Designing a nanobody against an ArnR1-like winged helix-turn-helix protein

The target was an ArnR1-like winged helix-turn-helix domain-containing protein from unclassified Nitrososphaerota.

Target sequence: MHSRDSQEIIAEILRGSLSSVNLTRIIYKVCLTYAQTKKYLQLLQKNDLIKYDNRIKLYVTTDKGKKYLQIYDEIAQSLSRRQLENIKEMSYTPENKR

Starting nanobody, numbered sequentially along the chain: QVQLVESGGRLVQTGGSLRLSCAASGDLSGLRNMGWFRQAPGKEREFVAAISASEGLTYYADSVAGRFTISRDNAKNTVALQMNSLKPEDTAIYYCAAVVRRSDGTLVAYWGQGTQVTVSS

Predicted complex (target, then binder):
């Protein structure tokens, strides 16, 4: 079993729901139990990151949810660049660095 | 270019509280978010918390959710991390970070020098 941070799971749900999707597809996409998935969806609805249309049983990421996802991706991207900068620092180590 | 200065790290006892502050200066046009990372000895640097520049959206690692609160002060370029219910596993150097989108469209991360937080049992 792969343990993911809650922010990663939230991002997966928001990214997977950019087009309207049903609950079963969300569960499949994030590989969680029904109860775990519903708990995340309730949190996301409460914070207006995702909307649910009960008539057609579909979820869709809101405009606020898209902004949330964008900033999350920018944070993750900056971590990847930090790892590259660390590699450069290891191969170039002047006295006033480290 | 951007300079980040952290303050507030010190020794506290388990269960205690501590407030970290980070001031950013320099060219902050294009600022996307500010946040905190930490690194304990022998471990990789890990994400702690972040706040978006325009909408105040907050992000927390599971290990700190419910105990730490990130906020922005009245100057948009200052962020604080309120750390409550501190545990020995919170012991680390805490680094402030700012993510800026430059005019050519690239994302750049700026880092402070870090402030030590030590939580004794």
């Amino acid at each position: 079993m792969h343990s993911r941070d809650s922010q990663e799971i939230i991002a997966e749900i928001l990214r997977g729901s950019l087009s309207s999707v049903n609950l079963t597809r969300i569960i499949y996409k994030v590989c969680l139990t029904y109860a775990q998935t519903k708990k995340y969806l309730q949190l996301l609805q409460k914070n207006d990151l995702i909307k649910y249309d009960n008539r057609i049983k579909l979820y869709v990421t809101t405009d606020k949810g898209k902004k949330y996802l964008q900033i999350y991706d920018e944070i993750a991207q900056s971590l990847s660049r930090r790892q590259l900068e660390n590699i450069k620092e290891m191969s170039y180590t002047p006295e006033n660095k480290r | 270019q951007v300079q980040l200065v952290e303050s507030g790290g010190r020794l506290v006892q388990t269960g205690g509280s501590l407030r970290l502050s980070c001031a950013a200066s320099g060219d902050l046009s294009g600022l996307r978010n500010m946040g905190w990372f930490r690194q304990a000895p022998g471990k990789e640097r890990e994400f702690v918390a972040a706040i978006s520049a325009s909408e105040g959206l907050t992000y927390y690692a599971d290990s700190v959710a419910g105990r730490f609160t990130i906020s922005r002060d009245n100057a948009k370029n200052t962020v604080a991390l309120q750390m409550n219910s501190l545990k020995p596993e919170d012991t680390a150097i805490y680094y402030c970070a700012a993510v800026v989108r430059r005019s050519d469209g690239t994302l750049v991360a700026y880092w402070g020098q870090g402030t030590q937080v030590t939580v004794s049992s």

All structures and outcomes here were computed, not measured, and real binding may differ.

Mutant 1. With R101L/L107D, the complex was predicted to be far more loosely bound than the baseline, initially the starting design. In the binder's CDR3, R101 had formed a salt bridge with target E74, while L107 lay against E74 and Q77 and hydrogen-bonded through its backbone to R81. Losing a positive charge and adding a negative one near E74 could both have hurt.

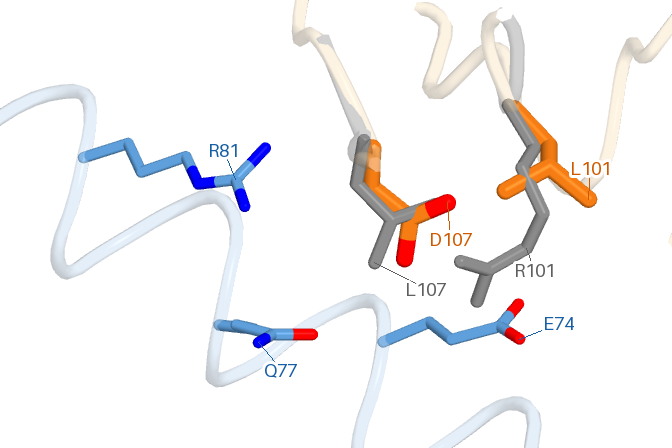
R101L/L107D overlaid on the baseline pose near E74, Q77 and R81, with old side chains gray, new ones orange and target residues blue. These views use one predicted model apiece and draw its polar contacts as dashes; some don't hold up in repeat predictions, and the text doesn't count them.

Mutant 2. The E55M variant was expected to associate much less readily than the baseline. E55, in CDR2, had paired with target K67. Uncharged methionine could not keep that salt bridge, which perhaps mattered in this design, and no reliable binding arrangement emerged.

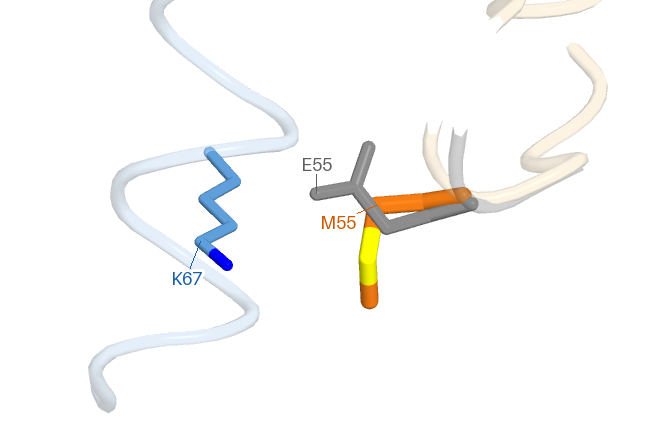
E55M overlaid on the baseline pose beside target K67.

Mutant 3. The model indicated that S52D/Y59T greatly weakened the interface. In CDR2, S52 had touched target I71, and Y59 had covered Q7, Y68, I71, Y72 and I75. Threonine offered much less surface to this largely hydrophobic patch, and aspartate brought charge beside it. Either could have been responsible.

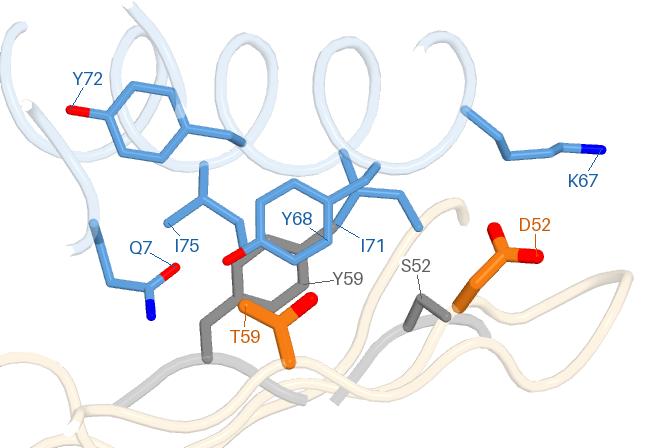
S52D/Y59T with target Q7, Y68, I71, Y72 and I75.

Mutant 4. The R32D/V99T variant was predicted to bind far less strongly. R32, in CDR1, had rested on target I71 and formed a salt bridge with E74, whereas V99, in CDR3, only grazed S78. Reversing the charge facing E74 was the likelier cause, although neither change was tested alone.

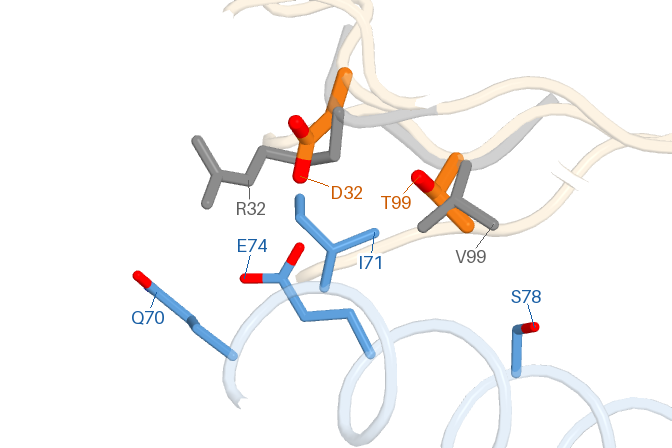
R32D/V99T overlaid on the baseline pose near target I71, E74 and S78.

Mutant 5. The expected effect of L107Y on affinity was strongly detrimental. The binder's leucine had fitted against target E74 and Q77. A bulkier, more rigid ring may not have suited that space, but the model gave no dependable pose in which to check.

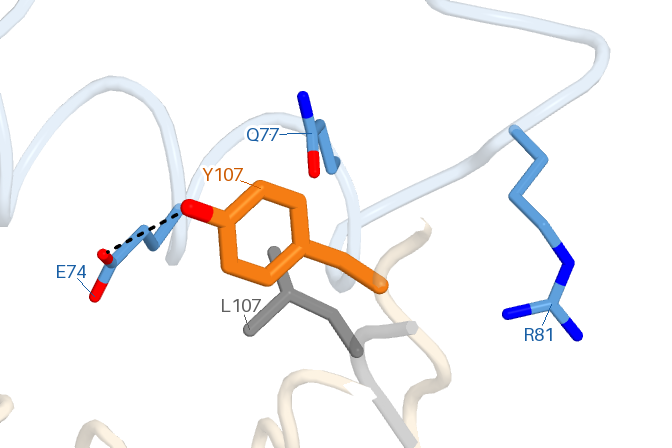
L107Y with target E74, Q77 and R81.

Mutant 6. For N33R/A50L, predicted binding deteriorated sharply. N33, in CDR1, had contacted target I71 and I75, and A50, in CDR2, also met I75. Both replacements were larger, so crowding against the target helix was plausible, though the blame could not be divided.

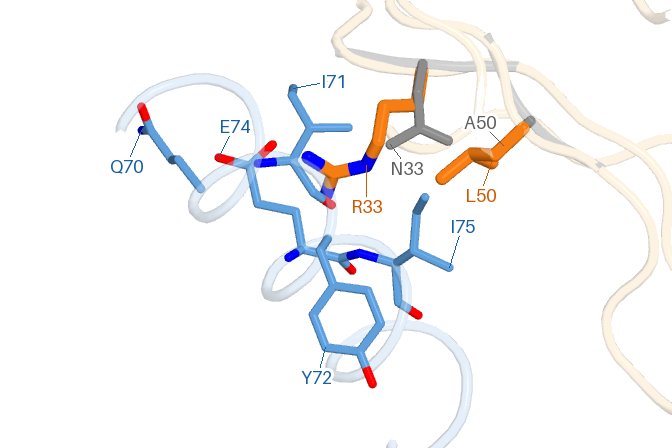
N33R/A50L overlaid on the baseline pose near target I71, E74 and I75.

Mutant 7. With Y59W, the modelled complex seemed much more loosely bound. The binder's tyrosine had nestled among target Y68, I71, Y72 and I75 and hydrogen-bonded to the backbone of Y68. Tryptophan remained aromatic, so its larger, differently shaped ring system was the probable difficulty.

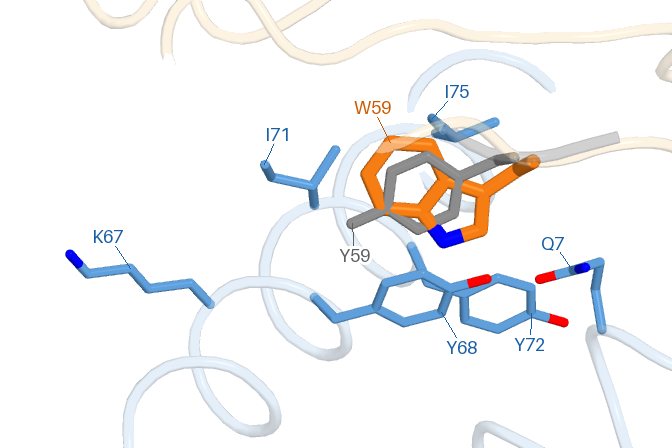
Y59W with target Y68, I71, Y72 and I75.

Mutant 8. The Y59F variant was predicted to associate about as readily as the baseline. Phenylalanine kept the packing against target Y68, I71, Y72 and I75, but gave up the hydrogen bond and the contact with Q7. The ring therefore appeared to matter more than the hydroxyl. With no clear gain, the baseline kept Y59.

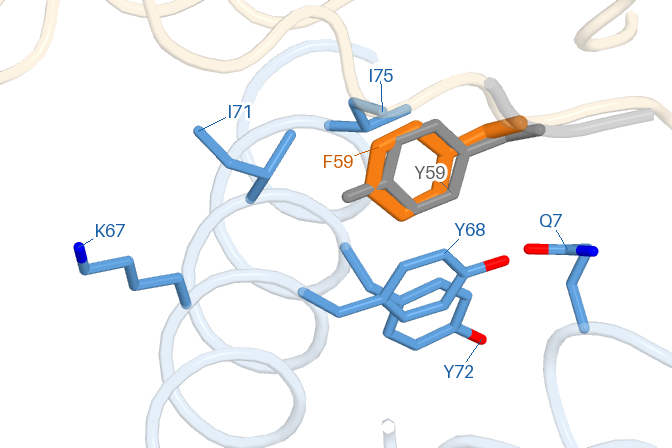
Y59F with target Q7, Y68, I71, Y72 and I75.

Mutant 9. According to the model, L57I/A109E weakened the interface severely. L57, in CDR2, had leaned on target Y68, and A109, in CDR3, only brushed S78. Isoleucine branches closer to the backbone and glutamate adds bulk and charge, but the old contacts did not clearly explain so large a loss.

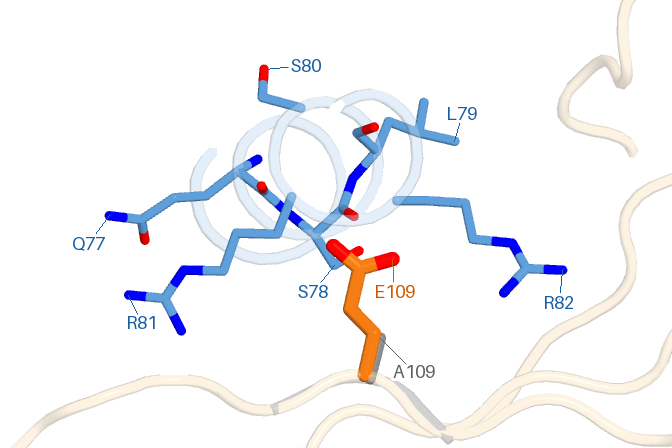
A109E, from L57I/A109E, overlaid on the baseline pose near target Q77, S78 and R81.

Mutant 10. The R101N variant was expected to bind much less strongly. Asparagine, short and neutral, could not replace the binder's salt bridge to target E74. As a single change, this supported the need for a long, positive side chain here.

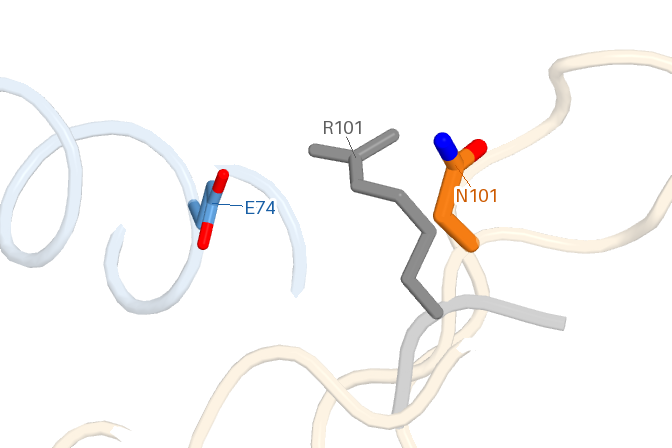
R101N with target E74.

Mutant 11. The predicted effect of L57H on affinity was highly unfavorable. The binder's leucine had offered a nonpolar surface to target Y68. Histidine's flat, more polar ring presumably matched it poorly, and the binder found no convincing position.

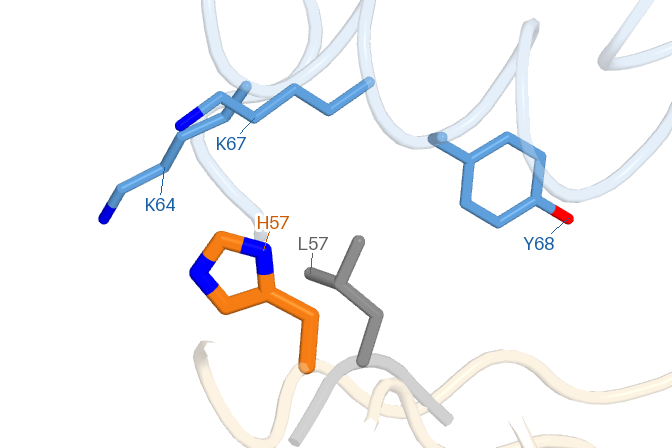
L57H with target K64, K67 and Y68.

Mutant 12. For L57I/L107T, computed binding fell steeply. The binder's leucines had contacted target Y68 and the E74 region, respectively. Both replacements branch at the beta carbon, and threonine is also shorter and more polar, so packing may have suffered at either site.

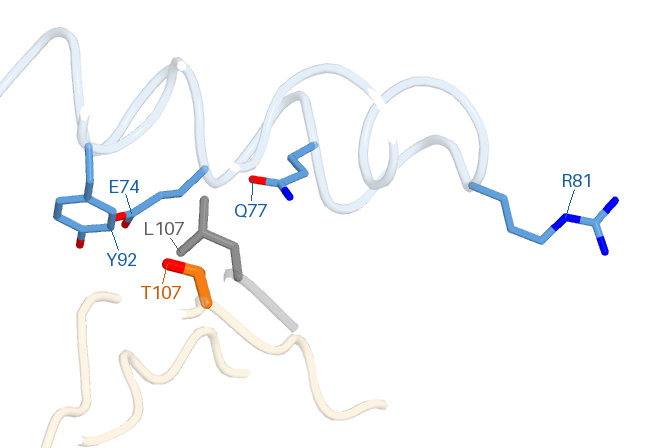
L107T, from L57I/L107T, with target E74, Q77 and R81.

Mutant 13. With L57I/R101N, the predicted complex was far looser than the baseline. The changes reshaped the side chain facing target Y68 and removed a salt bridge to E74. R101N alone had already caused a large loss, so this showed only that isoleucine did not rescue it.

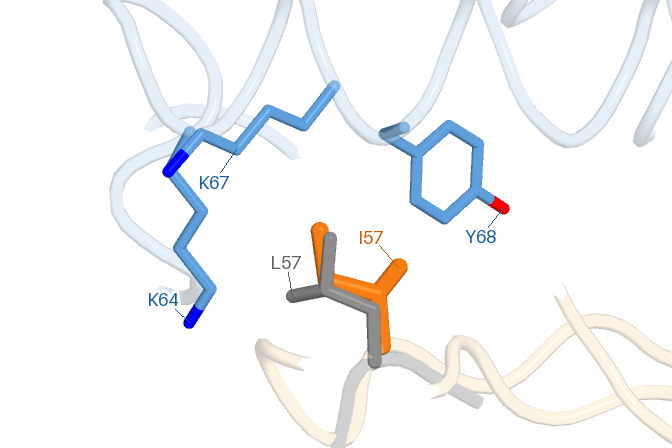
L57I, from L57I/R101N, with target K64, K67 and Y68.

Mutant 14. The L57M/Y59F variant was predicted to associate more readily than the baseline. Where the binder's L57 had touched only target Y68, M57 also reached K64 and K67, while F59 packed as in mutant 8. Since Y59F alone had been neutral, the gain probably came from methionine, at least alongside F59. Its flexible, unbranched chain can lie along the hydrocarbon stems of lysines. Both changes entered the baseline.

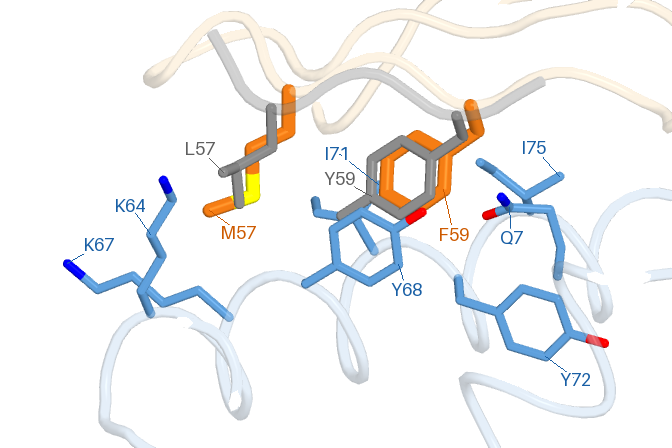
L57M/Y59F with target K64, K67, Y68, I71, Y72 and I75.

Mutant 15. The model suggested that F59L/L107D badly weakened the interface. Leucine removed the binder's ring from target Y68, I71, Y72 and I75. Aspartate placed a negative charge where L107 had touched the likewise negative E74. Poorer packing, repulsion or both could have explained the result.

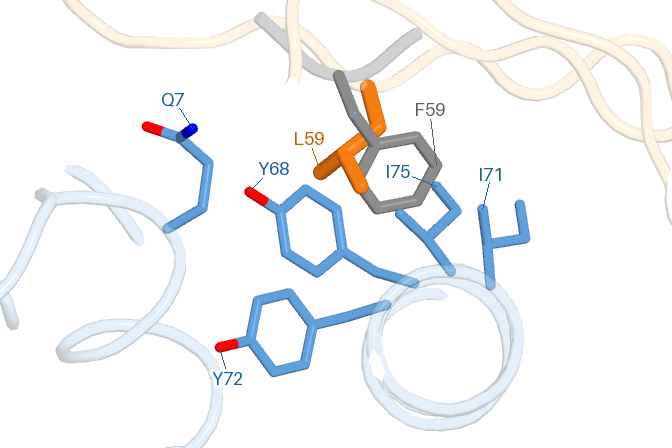
F59L, from F59L/L107D, with target Y68, I71, Y72 and I75.

Mutant 16. The F59R/V108Y variant was expected to bind far less strongly. V108, in CDR3, had made no consistent contact with the target, whereas F59 sat on its hydrophobic patch. Putting a charge there was the more obvious suspect, though the tyrosine might also have disturbed its loop.

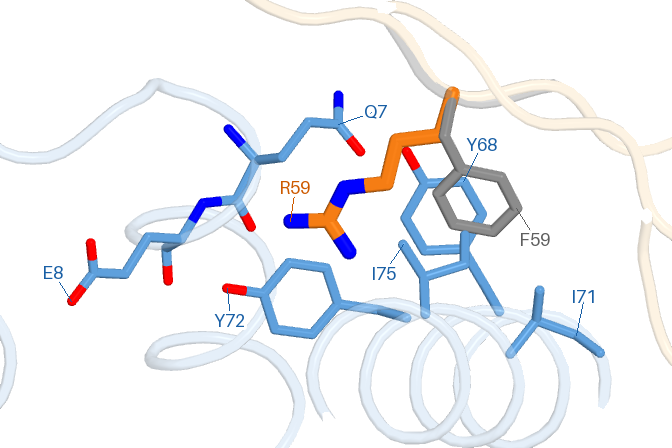
F59R, from F59R/V108Y, overlaid on the baseline pose near target Y68, I71, Y72 and I75.

Mutant 17. The expected effect of N33H on affinity was beneficial. In this baseline, the binder's N33 had touched only target I71. Histidine packed against I71, E74 and I75 and hydrogen-bonded to E74. Its compact, polar ring seemed well suited to a site where nonpolar and acidic residues met. Although the binder's M57 lost contact with target K64, N33H was carried forward.

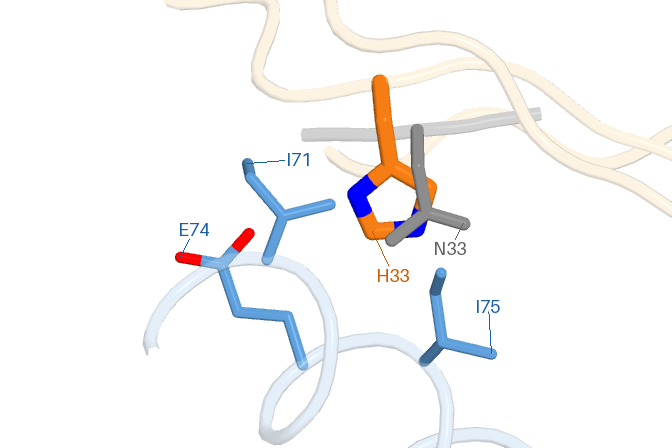
N33H with target I71, E74 and I75.

Mutant 18. For E55M, now on a baseline carrying H33, M57 and F59, predicted binding was essentially unchanged. The salt bridge to target K67 disappeared, and methionine lay against K64 instead. The same change had been very damaging in mutant 2, so the improved interface may have depended less on that bridge. The baseline retained E55.

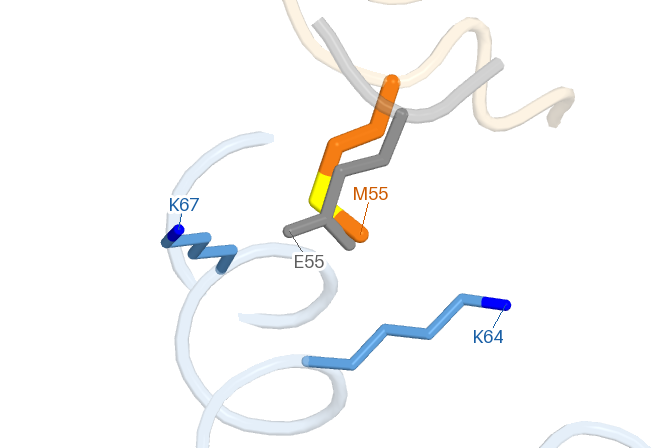
E55M with target K64 and K67.

Mutant 19. With E55D/T58P, the modelled complex seemed far more loosely bound. The binder's E55 had paired with target K67, while T58 only skimmed Y68. Aspartate shortened the acid's reach, but mutant 18 had tolerated losing the bridge altogether. That cast suspicion on proline, which could have distorted the CDR2 backbone between M57 and F59, although it was not tested alone.

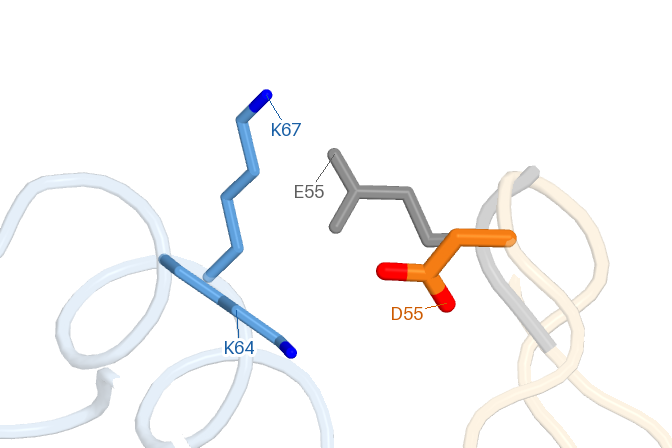
E55D, from E55D/T58P, overlaid on the baseline pose near target K64 and K67.

The best design overall was mutant 17, carrying N33H/L57M/Y59F. It was predicted to bind far better than the starting design, with moderate confidence in the modelled interface.

Final sequence: QVQLVESGGRLVQTGGSLRLSCAASGDLSGLRHMGWFRQAPGKEREFVAAISASEGMTFYADSVAGRFTISRDNAKNTVALQMNSLKPEDTAIYYCAAVVRRSDGTLVAYWGQGTQVTVSS

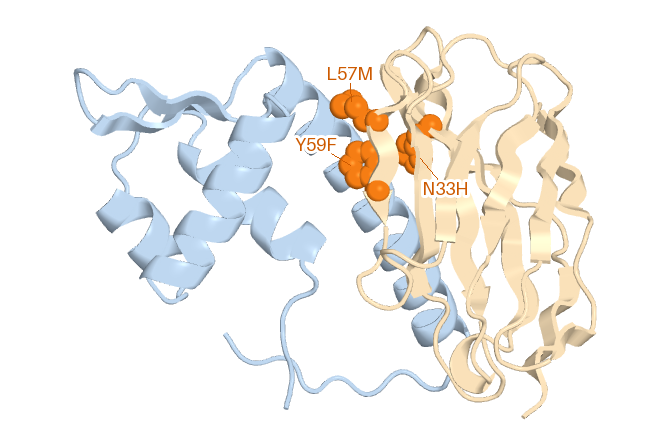
The final complex, with the target pale blue, the binder pale orange and the changed side chains as orange spheres.

The predictions favored a binder that covered the target's hydrophobic helical face at Y68, I71, Y72 and I75. This called for phenylalanine or tyrosine at binder position 59 and, alongside F59, a flexible methionine at 57 reaching K67 and Y68. The small A50 and S52 completed the packing, with framework F47 on target I75 and F37 on L79. Further out, binder D62 hydrogen-bonded to target D5 and S6.

Target E74 was the polar focus. The favored design met it with positive R32 and R101, a hydrogen-bonding histidine at 33 and leucine at 107. Binder E55 paired with target K67, although methionine served about equally well in the improved design.

The predictions argued most directly against tryptophan at binder position 59, histidine at 57, tyrosine at 107 and loss of the arginine at 101. On evidence from paired changes only, they also discouraged acidic residues facing target E74, nonaromatic residues at binder position 59, isoleucine at 57, extra bulk at 50 and proline at 58.